# Designing a minibinder for a type I restriction enzyme R protein domain

The target is the Type I restriction enzyme R protein N-terminal domain-containing protein from Bacteroidota.

Target sequence: MFKNLVPLNLPEAQLKLAKKADKLMVWDDIRKKYLHLNPEEWVRQHFVHLLISSHGFPKSSIALEGGFHLNQKLQRTDILIYKNSQPILLVECKAPQVPISQTTFDQAARYNLHYKTPYILITNGLTHFSAKVDYEIGEYTFLKDIPTFDEL

Starting binder: SFKDDIREIAAREMAELRRQIREIRESGDDSEEARERIYDLKMEIGGVEYLPVMVLKAVSRQEAAAAQ

Predicted complex (target, then binder):
């Protein structure tokens, strides 16, 4: 599965780490609390750092959604970006060992029916795919790079 | 040390995941559900192999920066 250990394709973040009750914890500066650290959360916290530090996203534009099970099948916390009080970008984070591809976008778009954000991004911290979604014709246009806040 | 804690936590998580795979294999259950669970457990093992390495590197960098 994971034959070579490679660093994330994300800038270094000075994450606050701690131990509580034999579990590793990471500080979430958006929600102002410690979370259990797992591989997906490691990716998510680094990606939030990228958005703020490198792509011009204000902290106030970032909401971390979820934290509940849908039919107990998936635990996920999505990053949801708001601009002008509208959800504009949904970011789905996966653990680094989880492969992603353009096919992964088809699945994510089906789950985005609740928000219908114009942009979707999927990342496992090594590879990032972003696209603009046209809900009228059901098509994506893949972007070359992770968009800046101004480009959204 | 915090680094020793990280290694110990990772080792414990790894042992538990491998124990769960062993239990399924020793039960003789070769159903599709059992195979999918073993696949998921192996995926989790990959994450437990990856994460402590990256966390230990990050802690080392933070310690080096604090010593400057």
């Amino acid at each position: 599965m994971f034959k070579n250990l490679v660093p994330l394709n994300l800038p270094e973040a000075q994450l606050k780490l701690a131990k509580k009750a034999d579990k590793l914890m990471v500080w979430d500066d958006i929600r102002k609390k410690y979370l259990h650290l797992n591989p997906e959360e490691w990716v998510r916290q680094h990606f939030v750092h990228l958005l703020i530090s490198s792509h011009g996203f204000p902290k106030s534009s970032i909401a971390l959604e979820g934290g509940f099970h849908l039919n107990q099948k998936l635990q996920r916390t999505d990053i949801l970006i708001y601009k002008n009080s509208q959800p504009i970008l949904l970011v789905e984070c996966k653990a680094p060992q989880v492969p992603i591809s353009q096919t992964t976008f088809d699945q994510a778009a089906r789950y985005n029916l609740h928000y219908k954000t114009p942009y979707i991004l999927i990342t496992n911290g090594l590879t990032h795919f972003s696209a603009k979604v046209d809900y009228e014709i059901g098509e994506y246009t893949f972007l070359k790079d992770i968009p800046t806040f101004d480009e959204l | 040390s915090f680094k020793d804690d990280i290694r110990e936590i990772a080792a414990r998580e790894m042992a538990e995941l491998r124990r769960q795979i062993r239990e399924i294999r020793e039960s003789g259950d070769d159903s599709e559900e059992a195979r999918e669970r073993i696949y998921d457990l192996k995926m989790e093992i990959g994450g437990v192999e990856y994460l402590p390495v990256m966390v230990l590197k990050a802690v080392s960098r933070q310690e080096a920066a604090a010593a400057q």

Every structure and outcome here reflects how a structure prediction model sees the interface, and none is a laboratory measurement.

## Helix 1 and the middle of helix 2

Does I9Y+G47W bring about stronger predicted binding than that of the starting binder?

Result: No, predicted binding weakens greatly. Originally, I9 in binder helix 1 rests against target D22, K23 and L24, while G47 in helix 2 grazes target P39 and Q97. The mutant cannot be placed reliably. Either ring may be too bulky, but their effects cannot be separated.

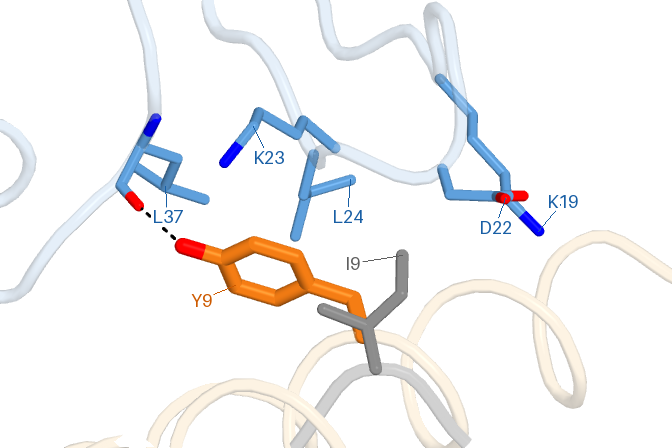
I9Y, with the old side chain gray, the new one orange, and target residues including D22, K23 and L24 blue. These views use one predicted model apiece and draw its polar contacts as dashes; the text follows the consensus of the predictions, so the two can differ.

How would binding shift if the binder took on F2L?

Result: It is predicted to weaken sharply. Binder F2, in helix 1, lies against target L17, A18, K19 and L24, and with leucine no dependable binding arrangement emerges. This patch may need the broad aromatic ring.

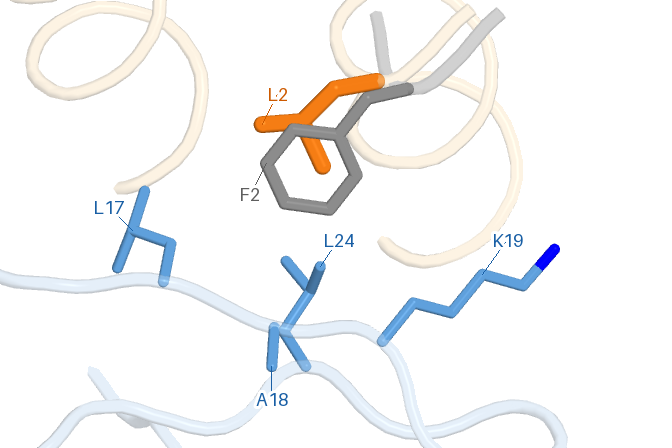
Binder F2L beside target L17, A18, K19 and L24.

## Along helix 2

If the M54R mutant were made, would it lose grip on the target?

Result: Yes, its modelled grip loosens. Binder M54 touches target P7 and W42. Arginine keeps W42, trades P7 for target L5, L8 and P96, and hydrogen-bonds to the backbone of target V6. Meanwhile binder Y50 loses its bonds to the target backbone at V6 and L8, suggesting that arginine displaces a more valuable partner.

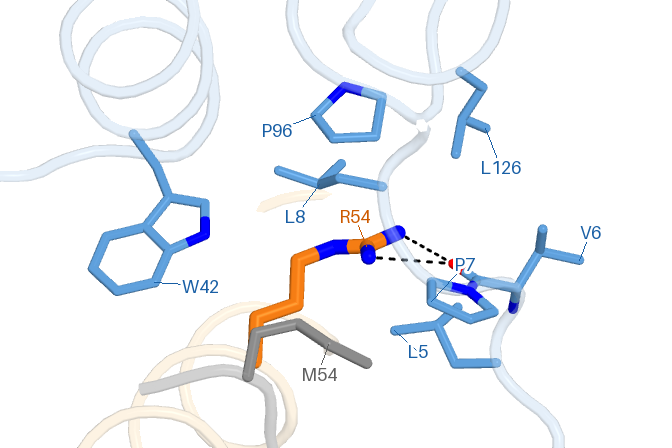
M54R among target residues including V6, P7, L8 and W42.

Does the G46D mutant bind less well than the starting binder?

Result: No, it is predicted to bind better. Binder G46 hardly reaches target Q97, whereas aspartate settles against it. A short polar side chain plausibly suits this polar neighbour, and replacing glycine may also steady the helix. G46D is carried forward.

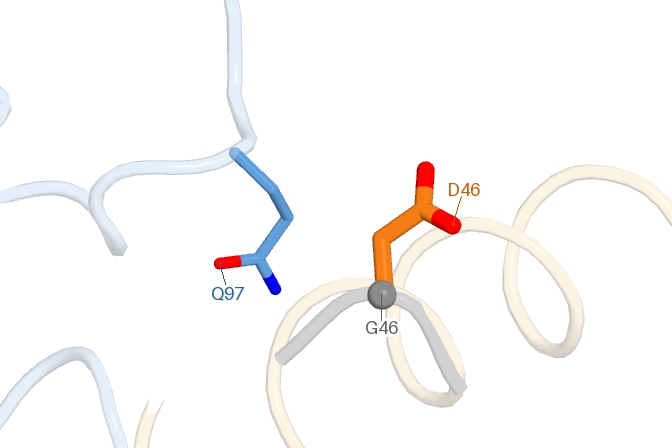
G46D next to target Q97.

Does V53L bring about stronger binding than that of the best design so far?

Result: No, computed binding is much weaker. Both side chains touch target L5, but binder Y50 loses its hydrogen bond to the backbone of target L8. The longer leucine may nudge this target loop out of position.

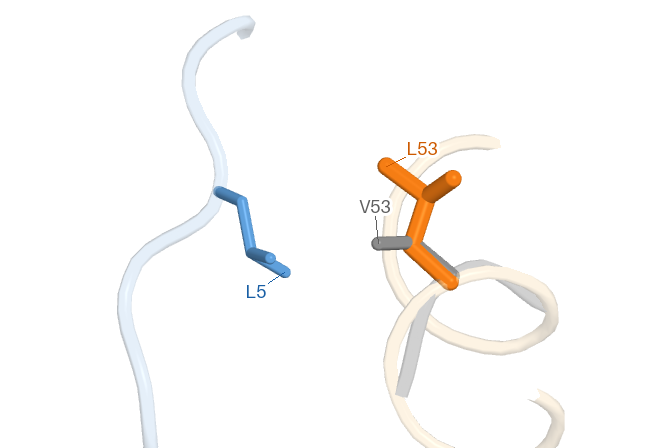
V53L next to target L5.

How would binding shift with M43L+A58L?

Result: It is expected to strengthen. Binder residue 43 gives up target V98 but keeps its packing and backbone hydrogen bond with target Q97. Where A58 only skims target W42, leucine meets both W42 and target E12, and binder D46 now reaches target F2. Better coverage of the tryptophan may help, though neither change is tested alone. Both are carried forward.

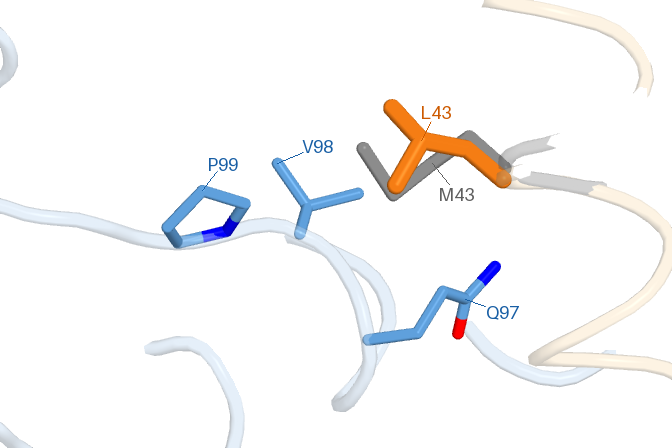
M43L beside target Q97, V98 and P99.

Would the V55A mutant lose grip on the target?

Result: No, its predicted grip stays about the same. Binder V55 sits against target L24 and W42, while alanine only brushes target L17 and W42. Binder L58 gains contact with target L15 and L17, which may compensate. V55 stays.

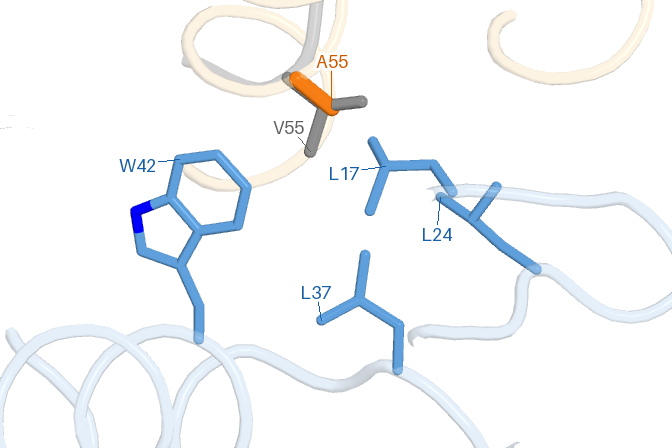
V55A among target L17, L24, L37 and W42.

## The polar edges of the interface

Does D5E+E44Y bind less well than the best design so far?

Result: Yes, less well in the prediction. Like binder D5, glutamate forms a salt bridge from helix 1 to target K19. In helix 2, E44 grazes target Q97, and tyrosine adds only glancing contact with target N38 and P39. These contacts do not explain the decline.

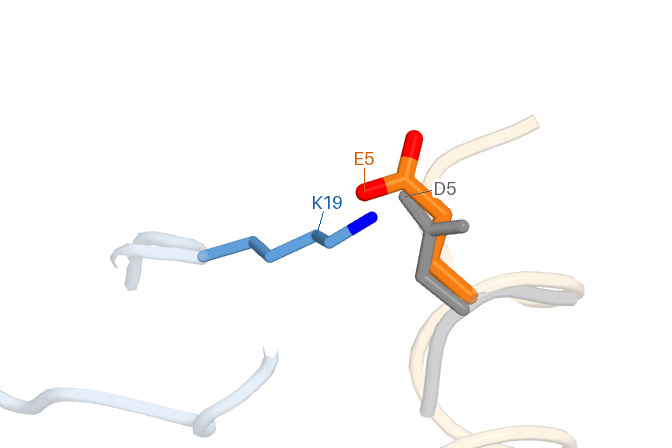
D5E next to target K19.

Does E49F+Q62A bring about stronger binding?

Result: No, modelled binding falls steeply. Phenylalanine leans on target L5, which binder E49 scarcely reaches. At the far end of helix 2, however, alanine cannot make Q62's hydrogen bonds to target Q14 and the backbone of target L15. That loss may matter, but the new ring could also contribute.

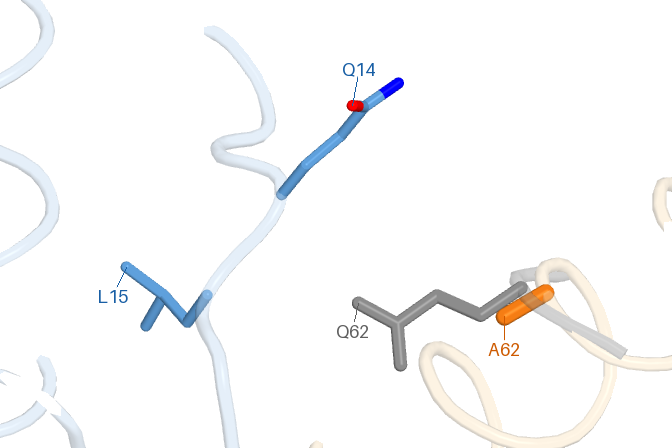
Q62A beside target Q14 and L15.

How would binding shift if the binder took on D5V+L43P?

Result: It is predicted to weaken greatly. Binder D5 pairs with target K19, and L43 makes a backbone hydrogen bond to target Q97, but the mutant has no trustworthy placement. Valine removes a charge and proline tends to disrupt helices, so either could be responsible.

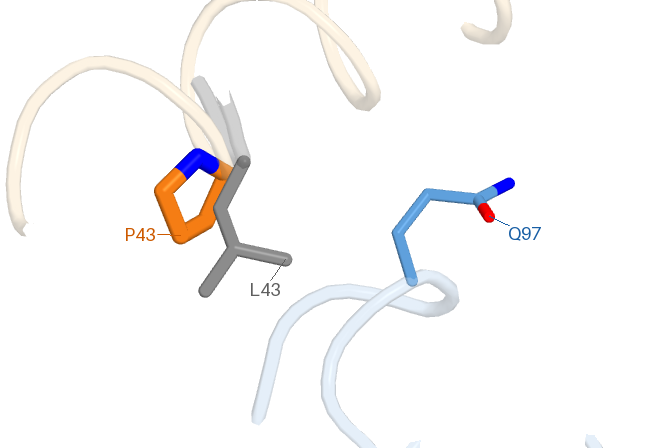
L43P next to target Q97.

If the Q62E mutant were made, would it lose grip?

Result: Yes, its computed grip loosens. The hydrogen bonds to target Q14 and L15 disappear, and binder L58 parts from target E12. Glutamine can donate hydrogen bonds, unlike charged glutamate or alanine, so this position probably needs a donor.

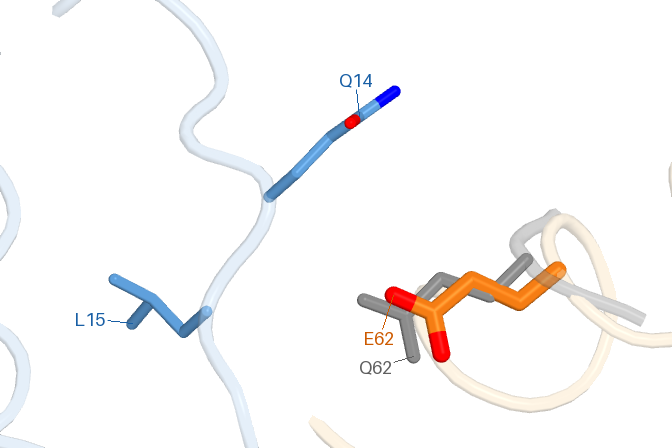
Q62E beside target Q14 and L15.

Does E44Q bind less well than the best design so far?

Result: No, it is expected to bind about as well. Either side chain makes only faint contact with target Q97, so the charge at binder position 44 seems to matter little. E44 stays.

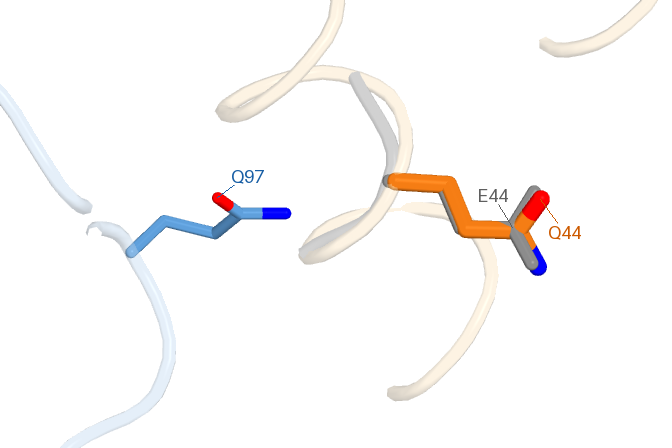
E44Q next to target Q97.

## The target's strand patch and loops

Does F2K in the binder bring about stronger binding?

Result: No, predicted binding is far weaker. Binder F2 covers target L17, A18 and L24, and with lysine the binder's placement becomes uncertain. A charge is a poor match for this nonpolar patch, but since leucine also fares badly, losing the ring is the likelier shared cause.

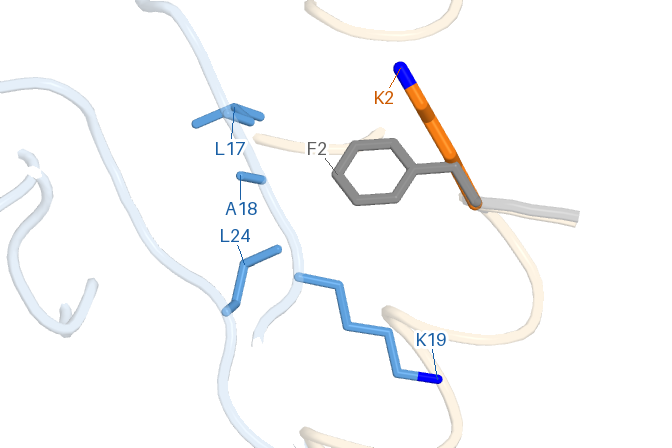
Binder F2K beside target L17, A18, K19 and L24.

How would binding shift with L43N+Y50N?

Result: It is predicted to drop sharply. Binder Y50 nestles among target F2, L5, V6, L8 and P96 and bonds to the backbone of V6 and L8. Asparagine there touches only target K3 and L5. Binder N43 keeps the backbone bond to target Q97 but loses its packing.

Elsewhere, binder D46 loses target F2 and Q97, and gains such as a hydrogen bond from binder E13 to target H36 do not make up the difference. The missing tyrosine is a likely cause, though it is not tested alone.

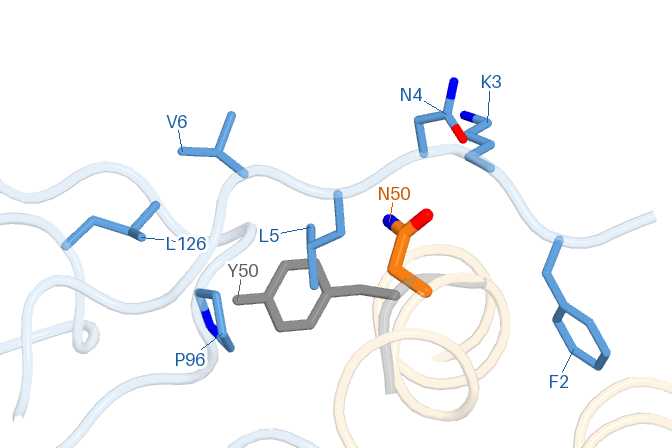
Y50N among target residues including F2, K3, L5, V6 and P96.

Would the G47N mutant lose grip on the target?

Result: Yes, its modelled grip loosens greatly. Asparagine presses against target P39 and Q97, which glycine only skims, and bonds to the Q97 backbone. Yet binder L43 loses its own bond to that residue, and binder D46 and Y50 both leave target F2. A side chain here may wedge the surfaces apart, which would also fit the mutant containing G47W.

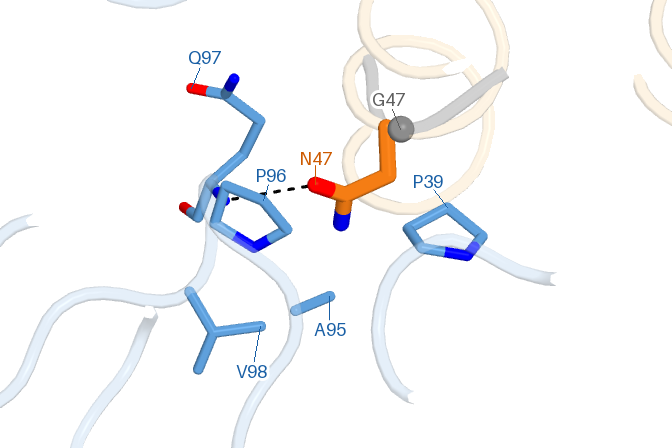
G47N among target residues including P39, P96 and Q97.

Does D5P+R12Q bind less well than the best design so far?

Result: Yes, far less well in the prediction. Proline touches target K19 without a salt bridge, and glutamine loses binder R12's slight contact with target D22. Binder Y50 also loses its packing and hydrogen bond with target L8, and binder M54 leaves target P7. Proline may distort helix 1, but R12Q could share responsibility.

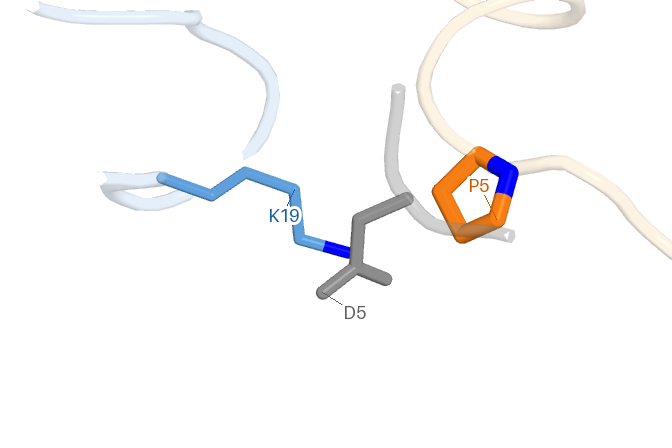
D5P next to target K19.

## The whole interface

The best design overall carries M43L+G46D+A58L. It is predicted to bind far better than the starting binder, and its interface is modelled with confidence.

Final binder: SFKDDIREIAAREMAELRRQIREIRESGDDSEEARERIYDLKLEIDGVEYLPVMVLKLVSRQEAAAAQ

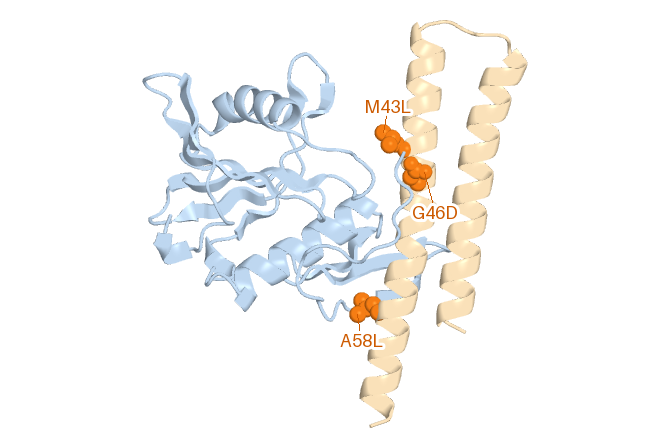
The final complex, with the target pale blue, the binder pale orange, and the side chains changed by M43L+G46D+A58L as orange spheres.

On binder helix 1, the predictions favor an aromatic F2 against target L17, A18 and L24, with nonpolar I6 and I9 also covering L24. They retain an acidic D5 opposite target K19, although that position is only changed alongside others.

On helix 2, they favor Y50, which combines ring packing with hydrogen bonds to the target backbone, along with a compact V53, a nonpolar M54 and a hydrogen-bond donor at Q62. Aspartate at 46 and the leucine pair at 43 and 58 improve predicted binding. Binder L51, M54, V55 and L58 form a hydrophobic surface against target W42, and binder R61 pairs with target E12, though L51 and R61 are never varied. V55A and E44Q are tolerated.

The predictions argue against adding a side chain at binder position 47, lengthening 53, putting a charge at 54 or 62, or removing the ring at 2. Less directly, they disfavor replacing Y50 or placing proline in either helix. Above all, they favor added contacts that preserve the existing hydrogen bonds to target V6, L8 and Q97.